Engineer: The target, an antibiotic biosynthesis monooxygenase family protein from Bacillaceae, has this sequence: MYTYITSGTYYFLKQVMEKNPNEKILMMQNAETSQIWHETKGSTVFQSPRKYEVILAVGPLENKGFAAVNHIPVREEGRPVFEYNFTESMKKAESFPGFKAIRVLRPLTNDSYIVMTIWQNEDAYHVWKKSPAFADAHKNVSALESVKSHSVFSGPSYVKLFVLGDEELDDSK

The starting design is an 83-residue minibinder: GLTAEEVFIQLLFMGFSYAEAILIMHIIIEPGSLSPEEERFLEDFLDSLSDEDQREVDQQLFEAAERGEDTVEVLLEIARARQ

Modelled complex:
Amino acid sequence: MYTYITSGTYYFLKQVMEKNPNEKILMMQNAETSQIWHETKGSTVFQSPRKYEVILAVGPLENKGFAAVNHIPVREEGRPVFEYNFTESMKKAESFPGFKAIRVLRPLTNDSYIVMTIWQNEDAYHVWKKSPAFADAHKNVSALESVKSHSVFSGPSYVKLFVLGDEELDDSK
Amino acid sequence: GLTAEEVFIQLLFMGFSYAEAILIMHIIIEPGSLSPEEERFLEDFLDSLSDEDQREVDQQLFEAAERGEDTVEVLLEIARARQ
Repeated sequence: MYTYITSGTYYFLKQVMEKNPNEKILMMQNAETSQIWHETKGSTVFQSPRKYEVILAVGPLENKGFAAVNHIPVREEGRPVFEYNFTESMKKAESFPGFKAIRVLRPLTNDSYIVMTIWQNEDAYHVWKKSPAFADAHKNVSALESVKSHSVFSGPSYVKLFVLGDEELDDSK
Repeated sequence: GLTAEEVFIQLLFMGFSYAEAILIMHIIIEPGSLSPEEERFLEDFLDSLSDEDQREVDQQLFEAAERGEDTVEVLLEIARARQ
């Protein structure tokens, strides 16, 4: 299973979606950019996409809601450690009210991993981030030594937030 | 039990920024090392950042970690300098 991502103007991306109604394509928008995501086992309908392998998928992709897209640069030698951690994150997010979907994407090019979570709305995402259940679960981390410089990361992670849907965002104000 | 690195990775999966994850990990691993006032100060500072400033802070903390520096002390220095 693969995910292909391309950015462009809203109108161009909307036309691509309308020309391909049988393909699983999501539209993501914020104040800065519009993107479409194509999930398929085959080749993409996109001309010059960023390319990813789907290594975790929970929940259906619906073209509505709120997405948090985290770009995580991981050193090649750190990939096995990074990929080992999927199960615990999936369990915590999957059980939380307003959760819709999660995808973990392994880059097929020299690029960052992507972790996308989809929530019913923005408020559901923020309630999750501030949940005491997450803090309580981590109180049982016995024998933790201080984080000692053995980072699997090749750079800092970077989160972008999007509204899902194929209606143009209203940026009047 | 999870390791510190595993918990940090999970924070990133939840959509916390790099700097937010560092602060939360420090609170978990070294409880009481920051005063409640310092914790609130850093939380408010991080919440106040524009996307561009957040990326700059994240980069500074990543470079500090690569040098083996105390990343929470570096974060405190950054936040105090911008007061």

Where does it sit?

Analyst: Its first helix lies against a largely hydrophobic target surface that includes Ile72, Phe82, Phe86, Trp128 and Phe134. Its second and fourth helices touch the surrounding residues, including the target's Phe153–Pro156 loop. Every structure and binding effect here is computed, not measured.

Engineer: What affinity change is expected from the first step, p.Phe13Ile?

Analyst: None to speak of. The smaller side chain, in the binder's first helix, trades target Ile72 for Met90 and still reaches Phe82, Phe86 and Val115. The starting sequence remains the working design.

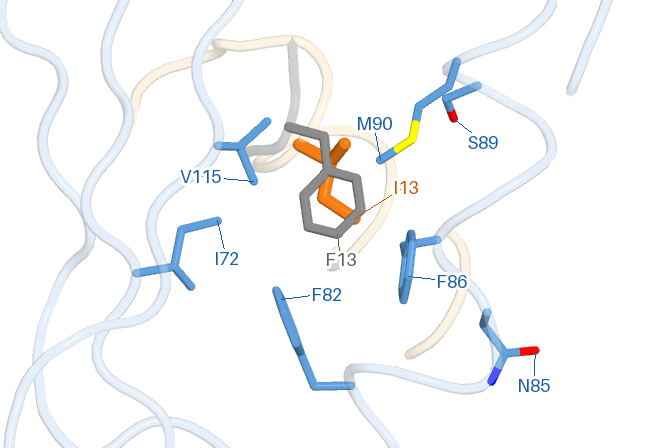
The p.Phe13Ile substitution near target Phe82, Phe86 and Met90, with the old side chain gray, the new one orange and target residues blue. Each close-up shows one of several predicted models, with close polar atoms joined by dashes; the text counts only contacts that most of the models share.

Engineer: Does p.Leu2Ile/p.Glu20Arg sacrifice binding strength?

Analyst: Yes, predicted strength drops. Binder position 2 only grazes the target either way. In the second helix, Arg20 forfeits the salt bridge to target Lys129, a plausible but unisolated cause.

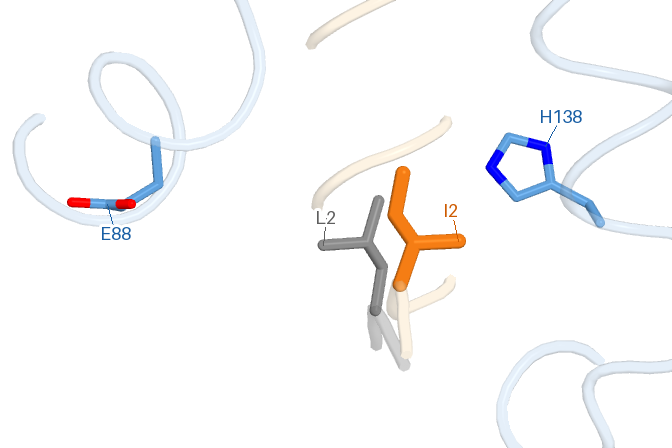
The p.Leu2Ile substitution with target Glu88 and His138.

Engineer: Describe the change in predicted affinity from p.Phe13Trp/p.Tyr18Ser.

Analyst: It holds about steady. Binder Trp13 keeps target Phe82, Phe86 and Val115 but loses Ile72. Ser18, in the second helix, exchanges packing on target Pro156 for hydrogen bonds to Ser157. Neither is kept.

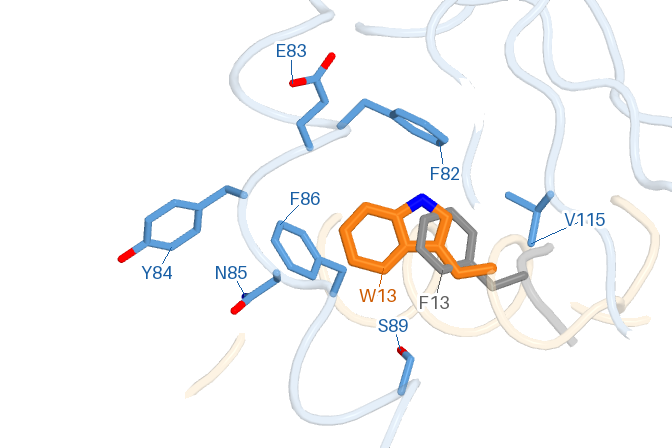
The p.Phe13Trp substitution near target Phe82, Phe86 and Val115.

Engineer: Should I prioritize p.Arg55Ala when choosing binders to make?

Analyst: No particular reason; predicted binding is essentially unchanged. Alanine gives up the fourth helix's contact with target Tyr158, which seems dispensable.

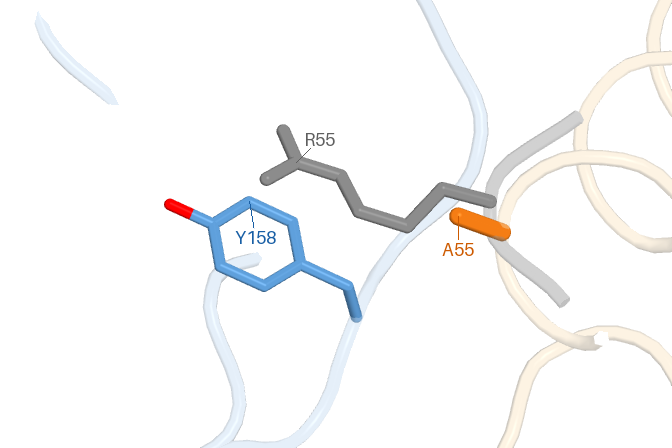
The p.Arg55Ala substitution beside target Tyr158.

Engineer: What affinity change is expected for p.Phe62Leu?

Analyst: A decrease. Binder Phe62, in the fourth helix, rests against the target's Phe153–Pro156 loop. Leucine may cover it less well than a flat ring, but its complex is too uncertain to interpret.

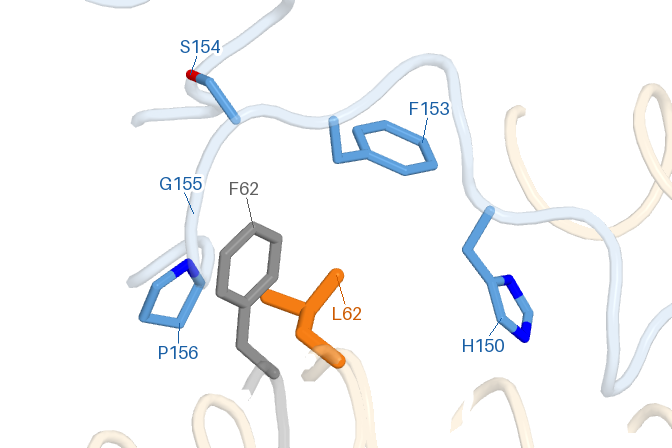
The p.Phe62Leu substitution at the target's Phe153–Pro156 loop.

Engineer: Does p.Gln10Trp/p.Gly15Tyr cost binding strength?

Analyst: No, predicted strength is roughly preserved, though the binder sits differently. Its Gln10 only brushes target Ser89, whereas Trp10 meets Phe82, Asn85 and Val152. Just past the first helix, Tyr15 replaces glycine's backbone hydrogen bond to target Tyr125 with packing on Ile102, Thr117, Trp128 and Phe134. The working design stays.

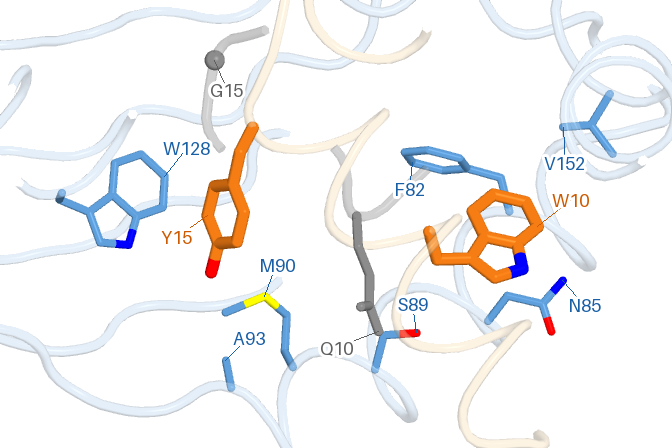
The p.Gln10Trp/p.Gly15Tyr substitutions near target Phe82, Asn85, Trp128 and Val152.

Engineer: How does predicted affinity respond to p.Phe16Tyr/p.Phe62Lys?

Analyst: It falls sharply. The binder's loop residue Phe16 ordinarily leans on target Lys129, and Phe62 covers the loop around Pro156. A flexible, charged lysine may suit that loop poorly, but no reliable arrangement emerges, and the substitutions cannot be separated.

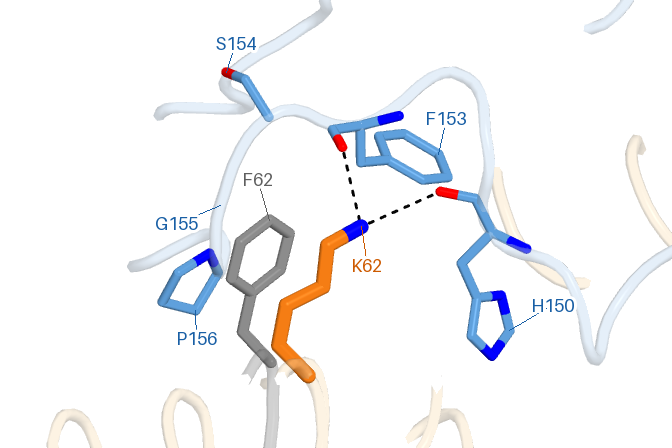
The p.Phe62Lys substitution beside target His150 and Phe153–Pro156.

Engineer: Should I prioritize p.Glu5Phe?

Analyst: Yes; predicted binding rises greatly. Early in the binder's first helix, Glu5 touches only target Val152, while Phe5 also reaches Asn85 and Phe153. A ring probably suits this largely nonpolar patch better than a carboxylate. This becomes the working design.

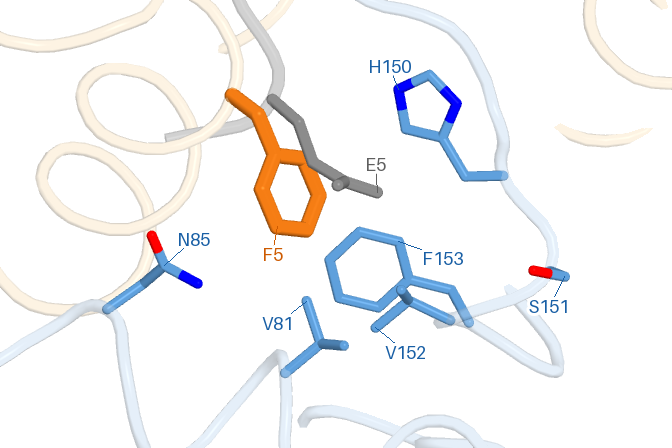
The p.Glu5Phe substitution near target Asn85, Val152 and Phe153.

Engineer: With that in place, what is expected from p.Phe13Ile?

Analyst: A decrease in affinity. Binder Phe13 now fills a broader pocket. Isoleucine retains target Phe86, Met90, Ile102 and Val115 but loses Ile72, Phe82 and Val104, so its smaller size may cost more here.

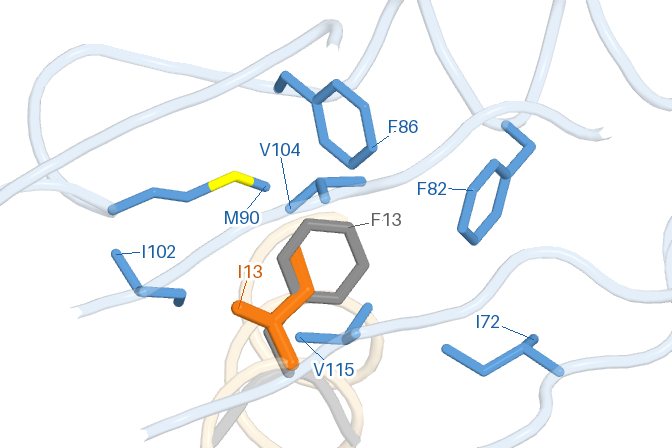
The p.Phe13Ile substitution among target Ile72, Phe82, Phe86 and Val104.

Engineer: Does p.Gly15Tyr/p.Arg55Ala sacrifice strength?

Analyst: Yes, the predicted loss is large. Binder Tyr15 reaches target Met90, Ile102, Trp128 and Phe134, but the Tyr125 hydrogen bond goes and the binder shifts again. Ala55 sheds both the contact with target Tyr158 and a like charge near Lys160. Since Ala55 alone is neutral earlier, I suspect Tyr15, although it is tolerated alongside Trp10.

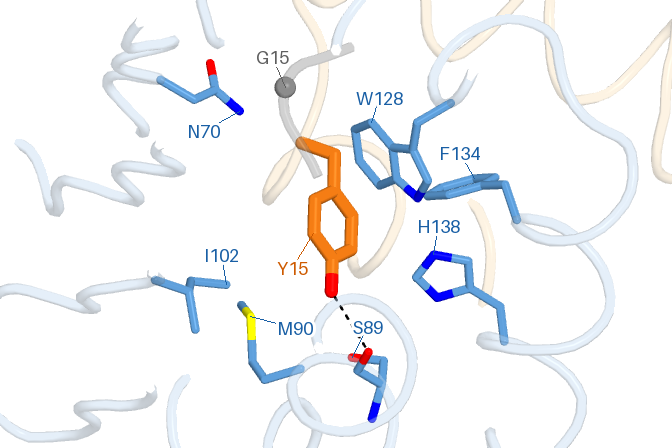
The p.Gly15Tyr substitution near target Met90, Ile102, Trp128 and Phe134.

Engineer: Describe the predicted affinity change from p.Phe5Arg/p.Ile29Ala.

Analyst: It falls. Binder Arg5 keeps target Val152 but loses Asn85 and Phe153, while position 29, in the second helix, still touches target Ala143. Losing the ring is the likelier cause.

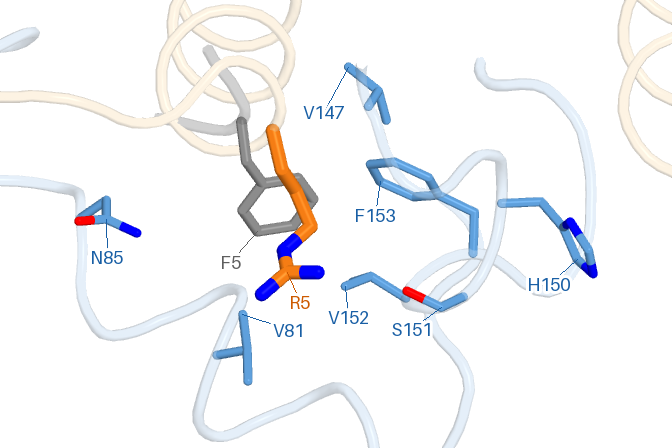
The p.Phe5Arg substitution near target Asn85, Val152 and Phe153.

Engineer: Does p.Phe13Ile/p.Met25Lys deserve priority?

Analyst: Yes; predicted binding rises. Binder Ile13 again covers less of the pocket. In the second helix, Lys25 replaces methionine's packing on target Val147 with a salt bridge to Glu145, and binder Leu2 and Ala4 gain backbone hydrogen bonds to target Ser142. Ile13 alone scores worse on this same background, which points to Lys25. Both enter the working design.

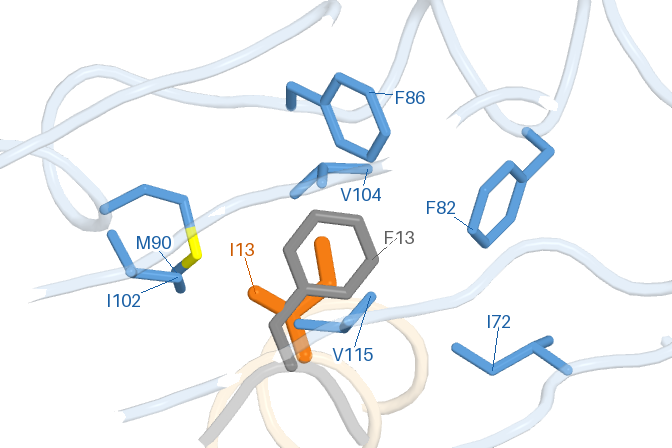
The p.Phe13Ile substitution near target Phe86, Met90 and Val115.

Engineer: What affinity change is expected for p.Met14Ala?

Analyst: None to speak of. At the end of the binder's first helix, alanine loses target Ala93 and Trp119 but keeps Trp128. Methionine apparently adds little, though it stays.

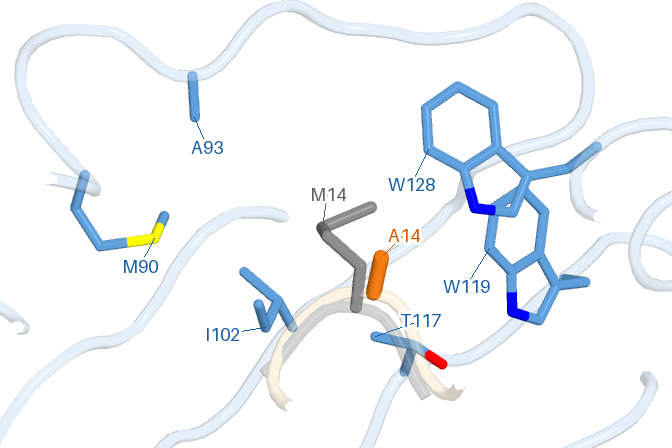
The p.Met14Ala substitution near target Ala93, Trp119 and Trp128.

Engineer: Does p.Ile29Ala/p.Pro36Glu sacrifice strength?

Analyst: No, predicted strength is about preserved. The binder's packing on target Val141 dwindles to a light touch with Ala29, and position 36, in the third helix, has no lasting target contact either way. Neither is adopted.

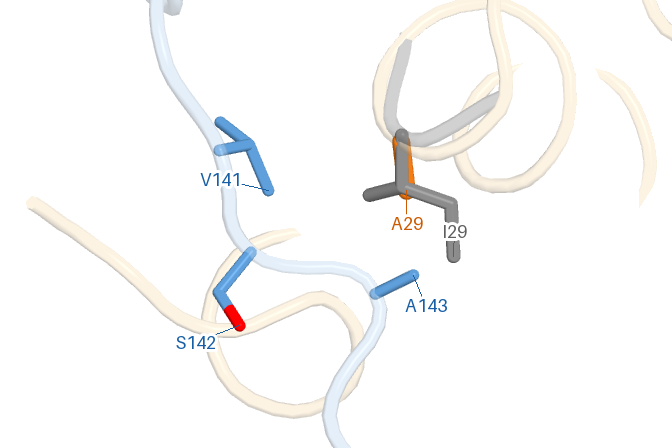
The p.Ile29Ala substitution beside target Val141, Ser142 and Ala143.

Engineer: How does predicted affinity change with p.Leu2Ile/p.Phe62Leu?

Analyst: It falls steeply. Binder Ile2 retains target Val141 and the Ser142 hydrogen bond, and adds His138. Leu62 keeps target Gly155 and gains His150, but loses Phe153, Ser154 and Pro156. The binder's Gly15 also loses its bond to target Tyr125. Leu62 is the stronger suspect, given its earlier result alone.

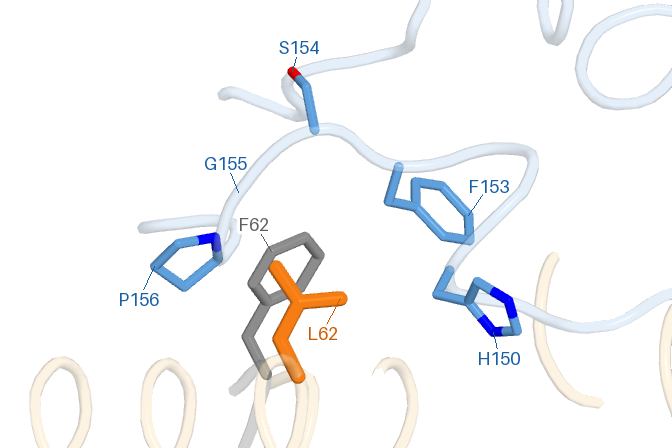
The p.Phe62Leu substitution beside target His150 and Phe153–Pro156.

Engineer: Should I prioritize p.Met14Tyr/p.Arg55Ala?

Analyst: Yes; predicted binding rises. Binder Tyr14 gives up target Ala93 and Trp119, but nestles among Phe96, Phe99, Trp128 and Phe134 and hydrogen-bonds to the Glu94 backbone. Tyrosine plausibly suits an aromatic pocket with a polar edge. Ala55 removes a like charge near target Lys160 and may contribute too, despite being neutral on the starting design. Both join the working design.

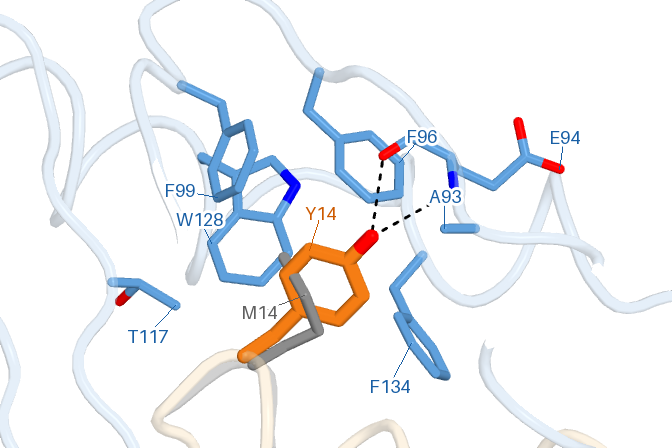
The p.Met14Tyr substitution among target Glu94, Phe96, Phe99, Trp128 and Phe134.

Engineer: What affinity change is expected for p.Ile9Ser?

Analyst: A decrease. Ile9, midway along the binder's first helix, presses against target Phe82 and Phe86, whereas serine merely skims Asn85 and Phe153. It is probably too small and polar for those rings.

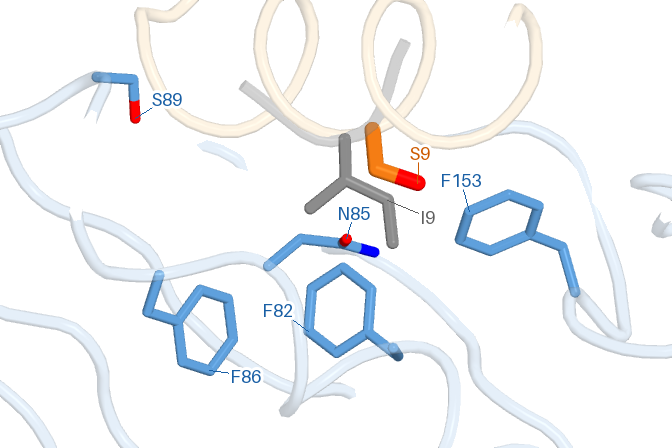
The p.Ile9Ser substitution near target Phe82, Asn85, Phe86 and Phe153.

Engineer: Which design is best overall?

Analyst: The one carrying p.Glu5Phe/p.Phe13Ile/p.Met14Tyr/p.Met25Lys/p.Arg55Ala. It is predicted to bind far better than the start, with a confidently modelled interface.

Its sequence is: GLTAFEVFIQLLIYGFSYAEAILIKHIIIEPGSLSPEEERFLEDFLDSLSDEDQAEVDQQLFEAAERGEDTVEVLLEIARARQ

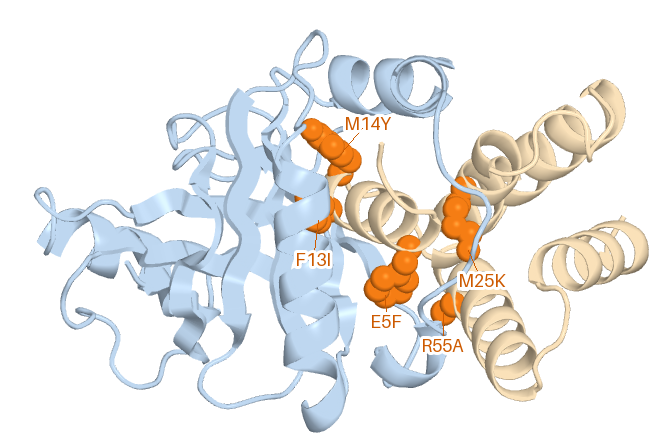
The whole final complex, with the target pale blue, the binder pale orange and side chains that differ from the start as orange spheres.

Engineer: So what does this target want from a binder?

Analyst: The predictions favor a first helix rich in hydrophobic side chains: Phe5 against target Val152 and Phe153, Ile9 against Phe82 and Phe86, and probably Tyr14 in the aromatic pocket by Trp128. Binder position 13 accommodates several large nonpolar residues, though isoleucine alone is no gain. Phe62 is favored over the target's Phe153–Pro156 loop.

Around that core, they favor complementary charges: binder Lys25 facing target Glu145, and probably binder Glu20 facing target Lys129. Long side chains at binder positions 29 and 55 appear optional. They argue against charge at 5, a small polar residue at 9, removing the ring at 62, and bulk at Gly15, where both tyrosine variants reposition the binder.